The target is a DUF2508 domain-containing protein from Peptostreptococcaceae.

Target sequence: MTYINFFKKEIDEEDQLINELRNAYSDLKSAESFFQSVKDPDLVDYAVFRLEAAKSRYSYFLKKAKESGVKSKSVYSL

Starting antibody Fv, with VH and VL each numbered sequentially: VH: QVQLLQGGAGLLKPSETLSLTCAVYGGLLMLYAWSWIRQPPGKGLEWIGEILDDVFINYNPSLESRISISVDTSKNQVFLRVRFVTAADTAVYFCSGSPLHKDYRGVLAIWGQGTMVTVSS VL: DIVMTQSPLSLPVTPGEPASISCRSSQSLLDSDGNNYLVWYLQKPGQAPHLLIYLASKRESGVPGRFSGSGSGTDFTLKISRVEVEDVGVYYCMQSLDKPNTFGQGTKLEIK

The predicted pose of the binder on its target:
């Protein structure tokens, strides 16, 4: 593996992690919106579990992004 | 519309720990960065620190050794602790929220009502 | 830390007249994205501060059009085209570029 390929691999991994974080953030917003709008009592448990799962996924990828050197200012650009 | 309601102890003795809460209504805590700001009586504003989720935390270096900022995402609440208080910590304390949007980085867009904290001499 | 310096510190005005508040930073607030990270707040008597202007010149929703922000780099200005009685309070500039975020000393606007 050449120096250039090693450097490119690091960039690709960070870009994939940012993309996962962006997807998790989008899913969190979607889950909140659904939870706020649900009217059918039979869907309330689903809405709650979906929202809690989305929170966990977002927090997980946010932590992984920080561990990989992503800065907090990048979170404002998701 | 997101609203902030502050609570916590207002009168302290020297060396005690100040504990304040900021309850967030009308929005998810995780969609904002949260800051604490203080204002001594008759004086200007001082930025204390910020937290984004429980992951990114920044403190004012002048206070860093004595403060902690934390969140409880299940209760949708933000907390401030200031250890070993003195009369110099007497101030009104505000919590504030910054939307996670590129134009609002560091922008204190939403403010709590403030909590007066007095540390006896 | 970036030092923020406001002038004047006290600004008595007559209702209907214009007002201007200056804010200078010890370092440029212009970031590589082309934005100036300068924010203006108003603290009305007995209240928390509230946001007026962000990114030096963008007016927050609900802020009257008589408020405008301008400037770049290290020199910024908040203008009120016609002061109204409800505009009294303390105006603060803040830089949002670097941590810790830092405020100017405040400008107290009062009715003569």
């Amino acid at each position: 593996m050449t120096y250039i390929n090693f450097f490119k691999k690091e960039i690709d991994e960070e870009d994939q992690l940012i993309n996962e974080l962006r997807n998790a953030y989008s899913d969190l917003k979607s889950a909140e919106s659904f939870f706020q709008s649900v009217k059918d009592p039979d869907l309330v448990d689903y809405a709650v579990f979906r929202l809690e799962a989305a929170k966990s996924r977002y927090s997980y990828f946010l932590k992984k992004a920080k561990e990989s050197g992503v800065k907090s200012k990048s979170v404002y650009s998701l | 519309q997101v609203q902030l309601l502050q609570g916590g102890a207002g009168l302290l003795k020297p060396s005690e720990t100040l504990s304040l809460t900021c309850a967030v209504y009308g929005g998810l805590l995780m969609l904002y960065a949260w800051s604490w700001i203080r204002q001594p009586p008759g004086k200007g504003l001082e930025w204390i620190g910020e937290i984004l989720d429980d992951v990114f935390i920044n403190y004012n270096p002048s206070l860093e050794s004595r403060i902690s900022i934390s969140v409880d995402t299940s209760k949708n609440q933000v907390f401030l602790r200031v250890r070993f208080v003195t009369a110099a910590d007497t101030a009104v304390y505000f919590c504030s929220g910054s939307p996670l949007h590129k134009d609002y980085r560091g922008v204190l867009a939403i403010w709590g009502q403030g909590t007066m904290v007095t540390v006896s001499s | 830390d970036i030092v923020m310096t406001q002038s004047p510190l006290s600004l008595p005005v007559t209702p209907g007249e214009p007002a201007s508040i200056s804010c200078r930073s010890s370092q440029s607030l212009l970031d590589s994205d082309g934005n100036n990270y300068l924010v203006w707040y108003l603290q009305k008597p007995g209240q928390a501060p509230h946001l007026l202007i962000y990114l030096a010149s963008k007016r927050e929703s609900g802020v009257p059009g008589r408020f405008s922000g301008s400037g770049s780099g290290t020199d910024f200005t908040l203008k009120i085209s016609r002061v109204e009685v409800e505009d009294v309070g303390v105006y603060y500039c803040m830089q949002s570029l670097d941590k810790p975020n830092t405020f100017g000393q405040g400008t107290k606007l009062e009715i003569k």

All structures and binding outcomes here come from computation, and none has been measured.

## Candidate 1

VH Leu28→Phe/Phe56→Arg is predicted to bind far worse than the parent, here the starting design. No reliable pose emerges, so only the old contacts can guide us. VH Leu28 in CDR-H1 lies against target Leu28, Glu32 and Lys55, while VH Phe56 in CDR-H2 covers a patch including target Leu62, Lys66 and Val75. Extra bulk at the first site or a positive charge near lysines at the second could be responsible.

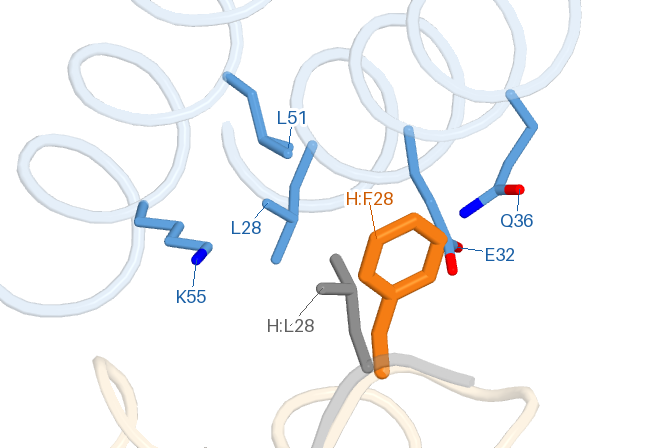
VH Leu28→Phe laid onto the parent's pose near target Leu28, Glu32 and Lys55, with the old side chain gray, the new one orange and target residues blue. Only one of the repeated predictions is pictured each time, with dashes for its possible hydrogen bonds; the text goes by what most predictions agree on, which may be fewer bonds.

## Candidate 2

With VH His101→Asp, the modelled interface improves, and this becomes the parent. The histidine in CDR-H3 only grazes target Tyr76, whereas the aspartate forms a salt bridge with target Lys29. That charge pairing probably drives the gain, helped by a new salt bridge between VL Asp31 and target Lys73 and added CDR-H3 packing on target Ser77 and Leu78.

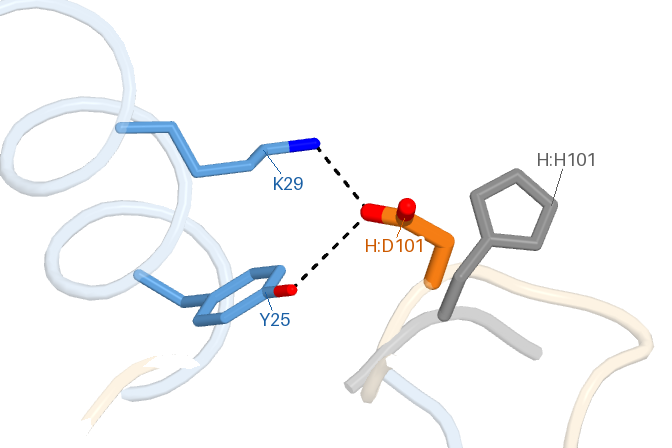
VH His101→Asp beside target Tyr25 and Lys29, with the old binder laid onto the new pose.

## Candidate 3

VH Met30→Trp/Arg105→Ile is predicted to be very damaging, and the parent stays. The tryptophan in CDR-H1 keeps methionine's contacts with target Lys55 and Tyr58 and adds target Leu28. The isoleucine in CDR-H3 preserves arginine's packing while removing a positive charge near target Lys73. Both look harmless locally, but VH Phe56 loses its hold on target Tyr76 and VH Asn58 its hydrogen bond to target Ser72, suggesting a disturbed fit further away.

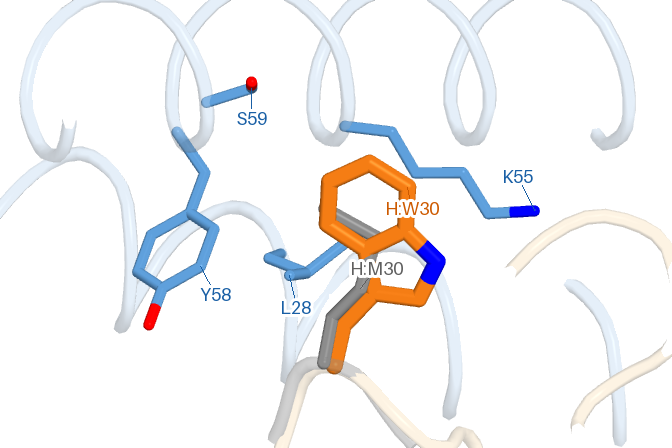
VH Met30→Trp among target Leu28, Lys55, Tyr58 and Ser59.

## Candidate 4

VH Val55→Ile leaves predicted binding about the same and is not kept. Both side chains rest on target Leu62, Lys63 and Lys66, so the extra methylene fits at this CDR-H2 position but finds no new partner.

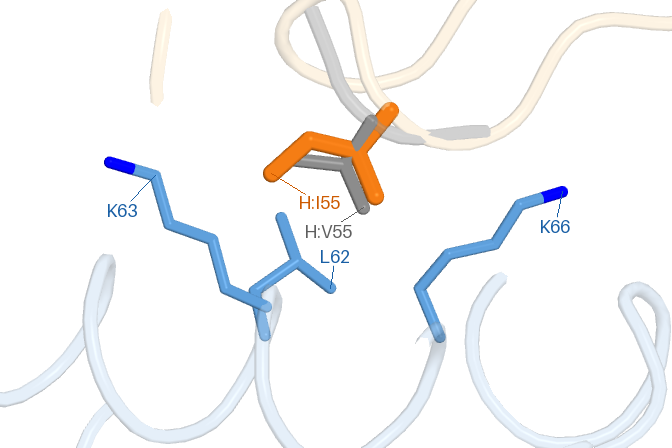
VH Val55→Ile against target Leu62, Lys63 and Lys66.

## Candidate 5

VH Asp53→Leu with VL Leu97→Met/Lys99→Glu is predicted to bind better, and all three substitutions are carried forward. The aspartate in CDR-H2 sits against target Leu62, an awkward neighbour for a charge; leucine offers a nonpolar surface and also packs on target Ser59. In CDR-L3, VL position 97 makes no lasting contact before or after, and VL Glu99 merely brushes target Ser72. The leucine is the easiest to rationalize, but its contribution is not isolated.

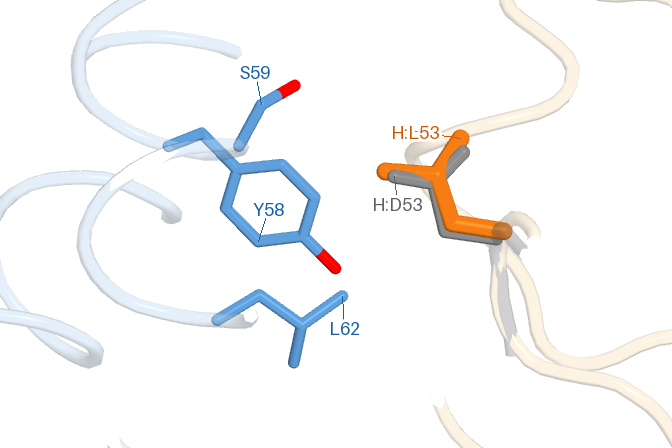
VH Asp53→Leu near target Tyr58, Ser59 and Leu62.

## Candidate 6

The modelled interface deteriorates sharply with VH Leu100→Tyr/Asp101→Thr, which is discarded. In the parent, VH Leu100 packs on target Tyr25, Tyr76 and Leu78 and pairs its backbone with that of the last. Tyrosine reaches target Val75 but lets go of target Leu78. Threonine gains a backbone hydrogen bond to target Tyr76 but gives up aspartate's bonds to target Tyr25 and Lys29. Either exchange could be costly.

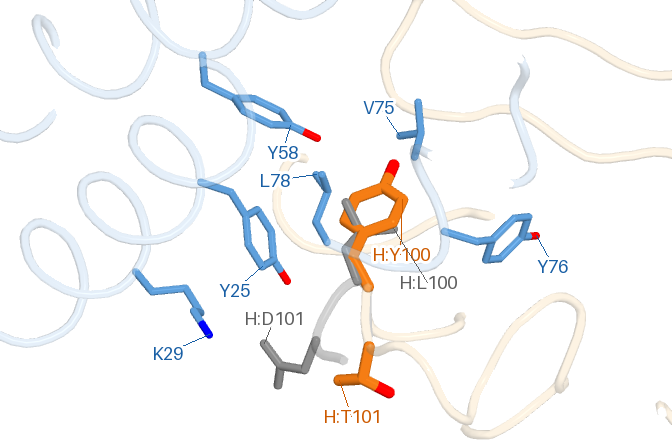
VH Leu100→Tyr/Asp101→Thr with target Tyr25, Lys29, Tyr76 and Leu78.

## Candidate 7

VH Asp54→Glu is predicted to be tolerated, without an advantage, so the parent stands. Although this CDR-H2 aspartate forms a salt bridge with target Lys63 in the starting design, it hardly reaches it in the parent. Glutamate makes no persistent contact, so a longer acid does not recover the pairing.

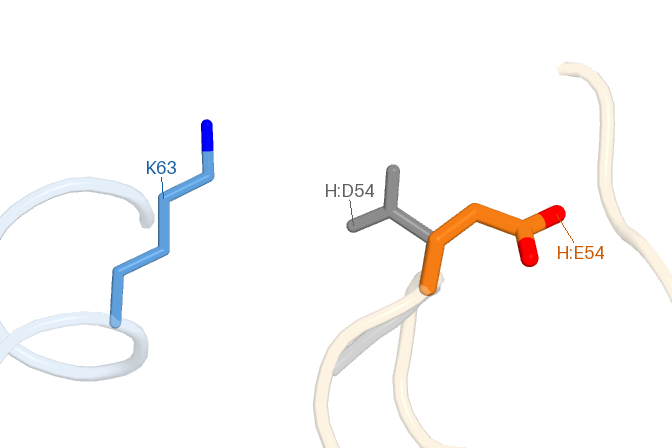
VH Asp54→Glu near target Lys63.

## Candidate 8

For VH Gly26→Ser, the modelled interface is essentially unchanged, and glycine is retained. It only skims target Glu32 and Gln36, and serine engages nothing consistently. This part of CDR-H1 seems peripheral.

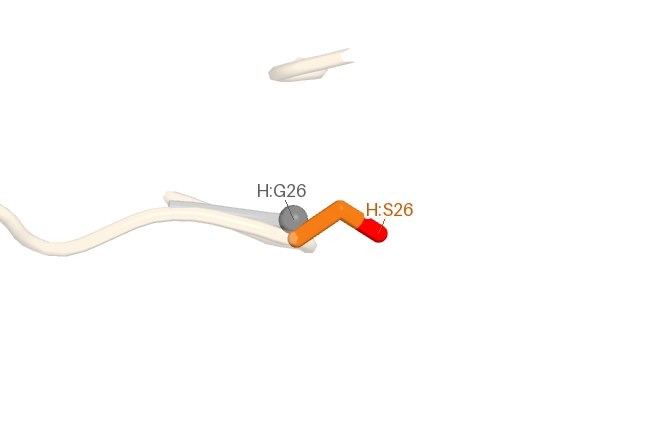
VH Gly26→Ser, with no target residue close enough to be drawn.

## Candidate 9

VH Leu52→Val/Arg105→Glu is predicted to bind worse and is dropped. The CDR-H2 leucine packs on target Leu62, Val75 and Tyr76, whereas the shorter valine makes only glancing contacts. Glutamate keeps arginine's packing and removes the like charge beside target Lys73, but forms no salt bridge. Lost hydrophobic packing is a plausible cause, though a cost from replacing arginine cannot be excluded.

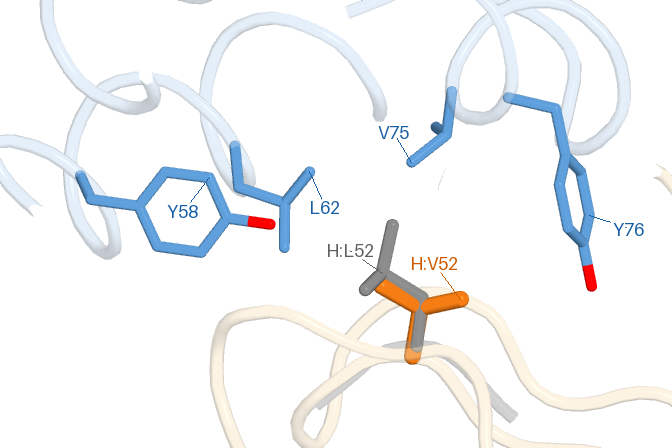
VH Leu52→Val among target Tyr58, Leu62, Val75 and Tyr76.

## Candidate 10

VH Leu100→Thr is predicted to be neutral and is not adopted. Threonine loses leucine's packing on target Tyr25 and Leu78, yet keeps the backbone hydrogen bonds to both and still touches target Tyr76. Neighbouring VH Asp101 trades its hydrogen bond to target Tyr25 for packing. The backbone bonds may matter more here than a large hydrophobic side chain.

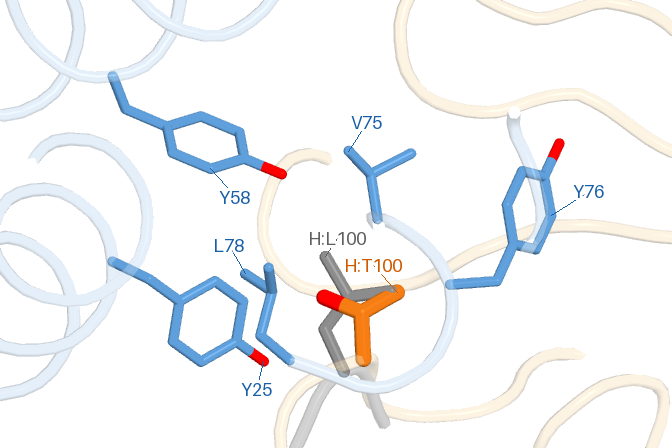
VH Leu100→Thr with target Tyr25, Tyr76 and Leu78.

## Candidate 11

VH Gly26→Gln/Leu28→Asp/Phe56→Leu is predicted to be severely damaging and is set aside. The pose shifts, and the glutamine finds no stable partner. The aspartate leaves leucine's site by target Leu28, Glu32 and Lys55 for target Tyr25, perhaps because an acid suits neither nonpolar packing nor a neighbouring glutamate. VH Leu56 touches target Lys71 and Ser72, abandoning most of the patch that phenylalanine covers. The individual effects cannot be separated.

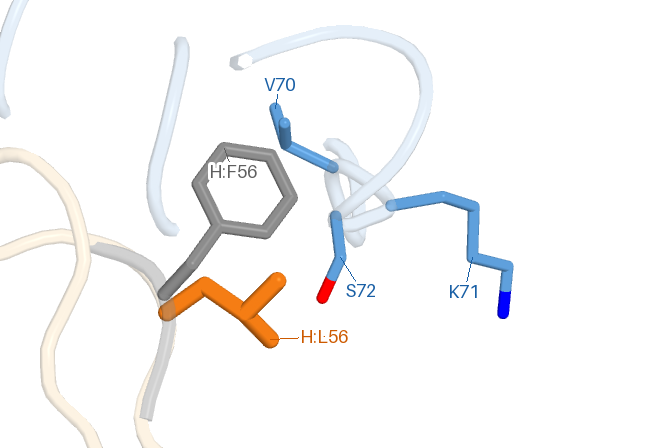
VH Phe56→Leu near target Val70, Lys71 and Ser72, with the old binder laid onto the new pose.

## Candidate 12

Predicted binding holds level with VH Leu53→Met/Asp103→Gly/Tyr104→Ala, and the parent remains. Methionine keeps the contact with target Leu62 while losing target Ser59. In CDR-H3, a backbone hydrogen bond to target Ser77 passes from VH position 103 to 104. Removing both side chains at little apparent cost suggests that they contribute little.

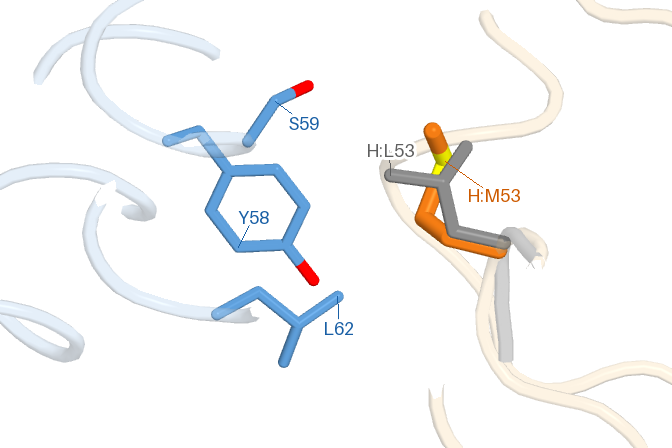
VH Leu53→Met near target Tyr58, Ser59 and Leu62.

## Candidate 13

VH Glu50→His/Leu53→Met/Leu100→Trp is predicted to bind much worse and goes no further. Histidine in CDR-H2 packs on target Tyr76 as glutamate does, and methionine behaves as in candidate 12, where it is tolerated. Tryptophan extends leucine's reach to target Leu21, Tyr58 and Val75, but the backbone pairing with target Leu78 disappears, as does the hydrogen bond from VH Asp101 to target Tyr25. The large ring may displace CDR-H3, or the lost acid at VH position 50 may matter.

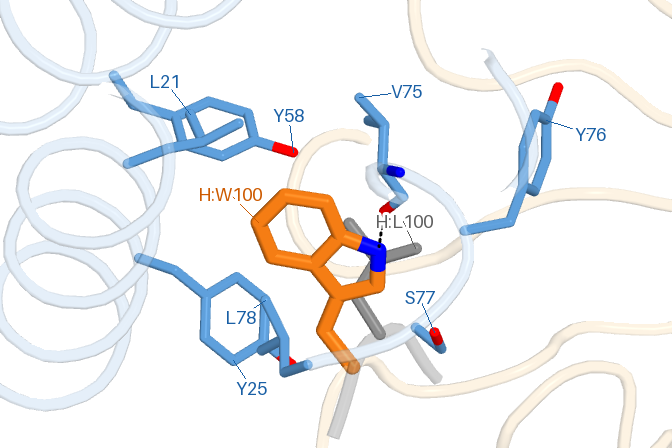
VH Leu100→Trp among target Leu21, Tyr25, Tyr58, Val75, Tyr76 and Leu78.

## Candidate 14

With VH Leu31→Asp/Asp101→Phe, the modelled interface deteriorates drastically, and the parent is kept. There is no trustworthy pose to inspect. In the parent, VH Leu31 of CDR-H1 packs on target Tyr25, Leu28 and Lys29, while VH Asp101 pairs with that lysine. Exchanging their chemistry presumably puts a charge on a nonpolar surface and removes the salt bridge.

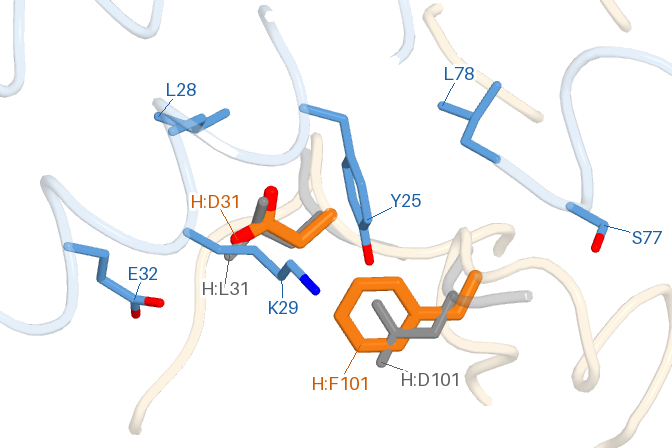
VH Leu31→Asp/Asp101→Phe laid onto the parent's pose near target Tyr25, Leu28 and Lys29.

## Candidate 15

VH Leu52→Lys/Leu53→Ile/Leu100→Pro is predicted to bind far worse and is not retained. Again the pose is too uncertain to read. Lysine would bring a charge to target Leu62 and Val75, and isoleucine would change the shape presented to target Leu62. Proline lacks an amide hydrogen and restricts the backbone where the parent bonds to target Tyr25 and Leu78. Any of these could contribute.

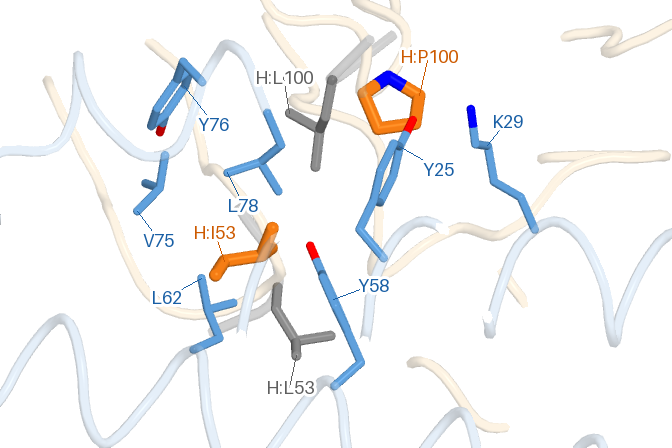
VH Leu53→Ile/Leu100→Pro laid onto the parent's pose near target Tyr25, Leu62, Tyr76 and Leu78.

## Candidate 16

VH Phe56→Leu/Leu100→Tyr/Asp101→Tyr is predicted to be highly damaging, leaving the parent in place. VH Leu56 only grazes target Val70 and Val75, in place of phenylalanine's broad packing. VH Tyr100 loses target Tyr76 and the backbone pairing with target Leu78, and VH Tyr101 cannot replace the salt bridge to target Lys29. Both loops seem to loosen together.

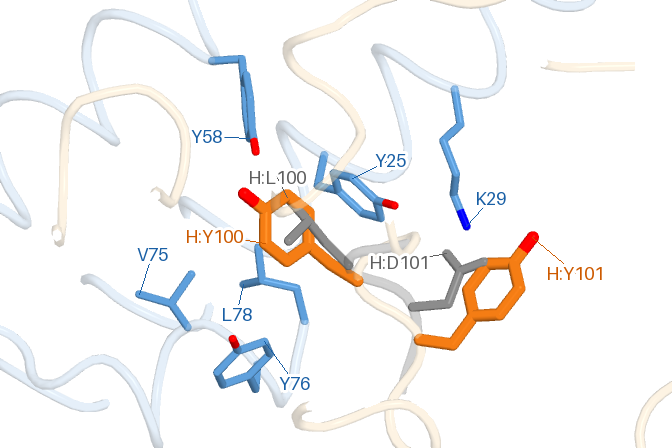
VH Leu100→Tyr/Asp101→Tyr with target Tyr25, Lys29, Tyr76 and Leu78.

## Candidate 17

VH Glu50→Asp/Val55→Met is predicted to be advantageous and becomes the parent. The shorter acid still packs on target Tyr76 and now hydrogen-bonds to it, while methionine covers the same target Leu62, Lys63 and Lys66 as valine. The new bond is a tempting explanation, but VH Glu50 also makes it in several poorer candidates, and a better fit of the flexible methionine may count too.

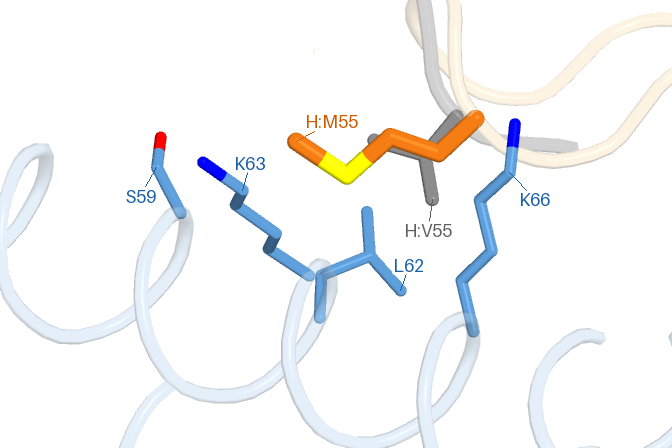
VH Val55→Met near target Ser59, Leu62, Lys63 and Lys66.

## The final design and what the target wants

Candidate 17 is the best overall, with a confidently modelled interface and far better predicted binding than the start. It carries VH Glu50→Asp/Asp53→Leu/Val55→Met/His101→Asp and VL Leu97→Met/Lys99→Glu.

Final sequence: VH: QVQLLQGGAGLLKPSETLSLTCAVYGGLLMLYAWSWIRQPPGKGLEWIGDILLDMFINYNPSLESRISISVDTSKNQVFLRVRFVTAADTAVYFCSGSPLDKDYRGVLAIWGQGTMVTVSS VL: DIVMTQSPLSLPVTPGEPASISCRSSQSLLDSDGNNYLVWYLQKPGQAPHLLIYLASKRESGVPGRFSGSGSGTDFTLKISRVEVEDVGVYYCMQSMDEPNTFGQGTKLEIK

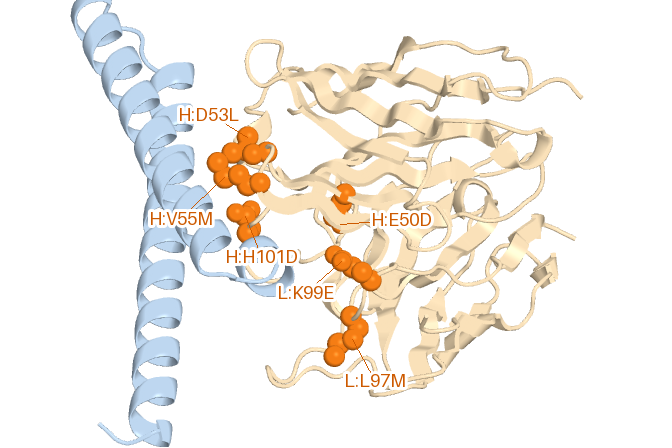
The whole final complex, target pale blue and binder pale orange, with side chains that differ from the start shown as orange spheres.

The predictions favor nonpolar side chains along the target's helices. VH Leu28, Met30 and Leu31 cover the surface around target Tyr25, Leu28, Lys55 and Tyr58. VH Leu52, leucine or methionine at 53, and Met55 gather around target Leu62, with VH Phe56 spanning from there to target Val75 and Tyr76.

They also favor acids with definite partners: VH Asp101 for target Lys29, VH Asp50 for target Tyr76 and VL Asp31 for target Lys73. VH position 100 suits a modest side chain, leucine or threonine, that preserves the backbone bonds to target Tyr25 and Leu78. VH positions 26, 54, 103 and 104 appear more forgiving.

The predictions disfavor charges at VH 28, 31, 52 or 56, large rings at VH 28, 30 or 100, proline at VH 100, and replacing VH Phe56 or Asp101. VH Arg105 also seems worth keeping despite nearby target Lys73. These warnings all come from combined substitutions, so each is less certain than the pattern as a whole.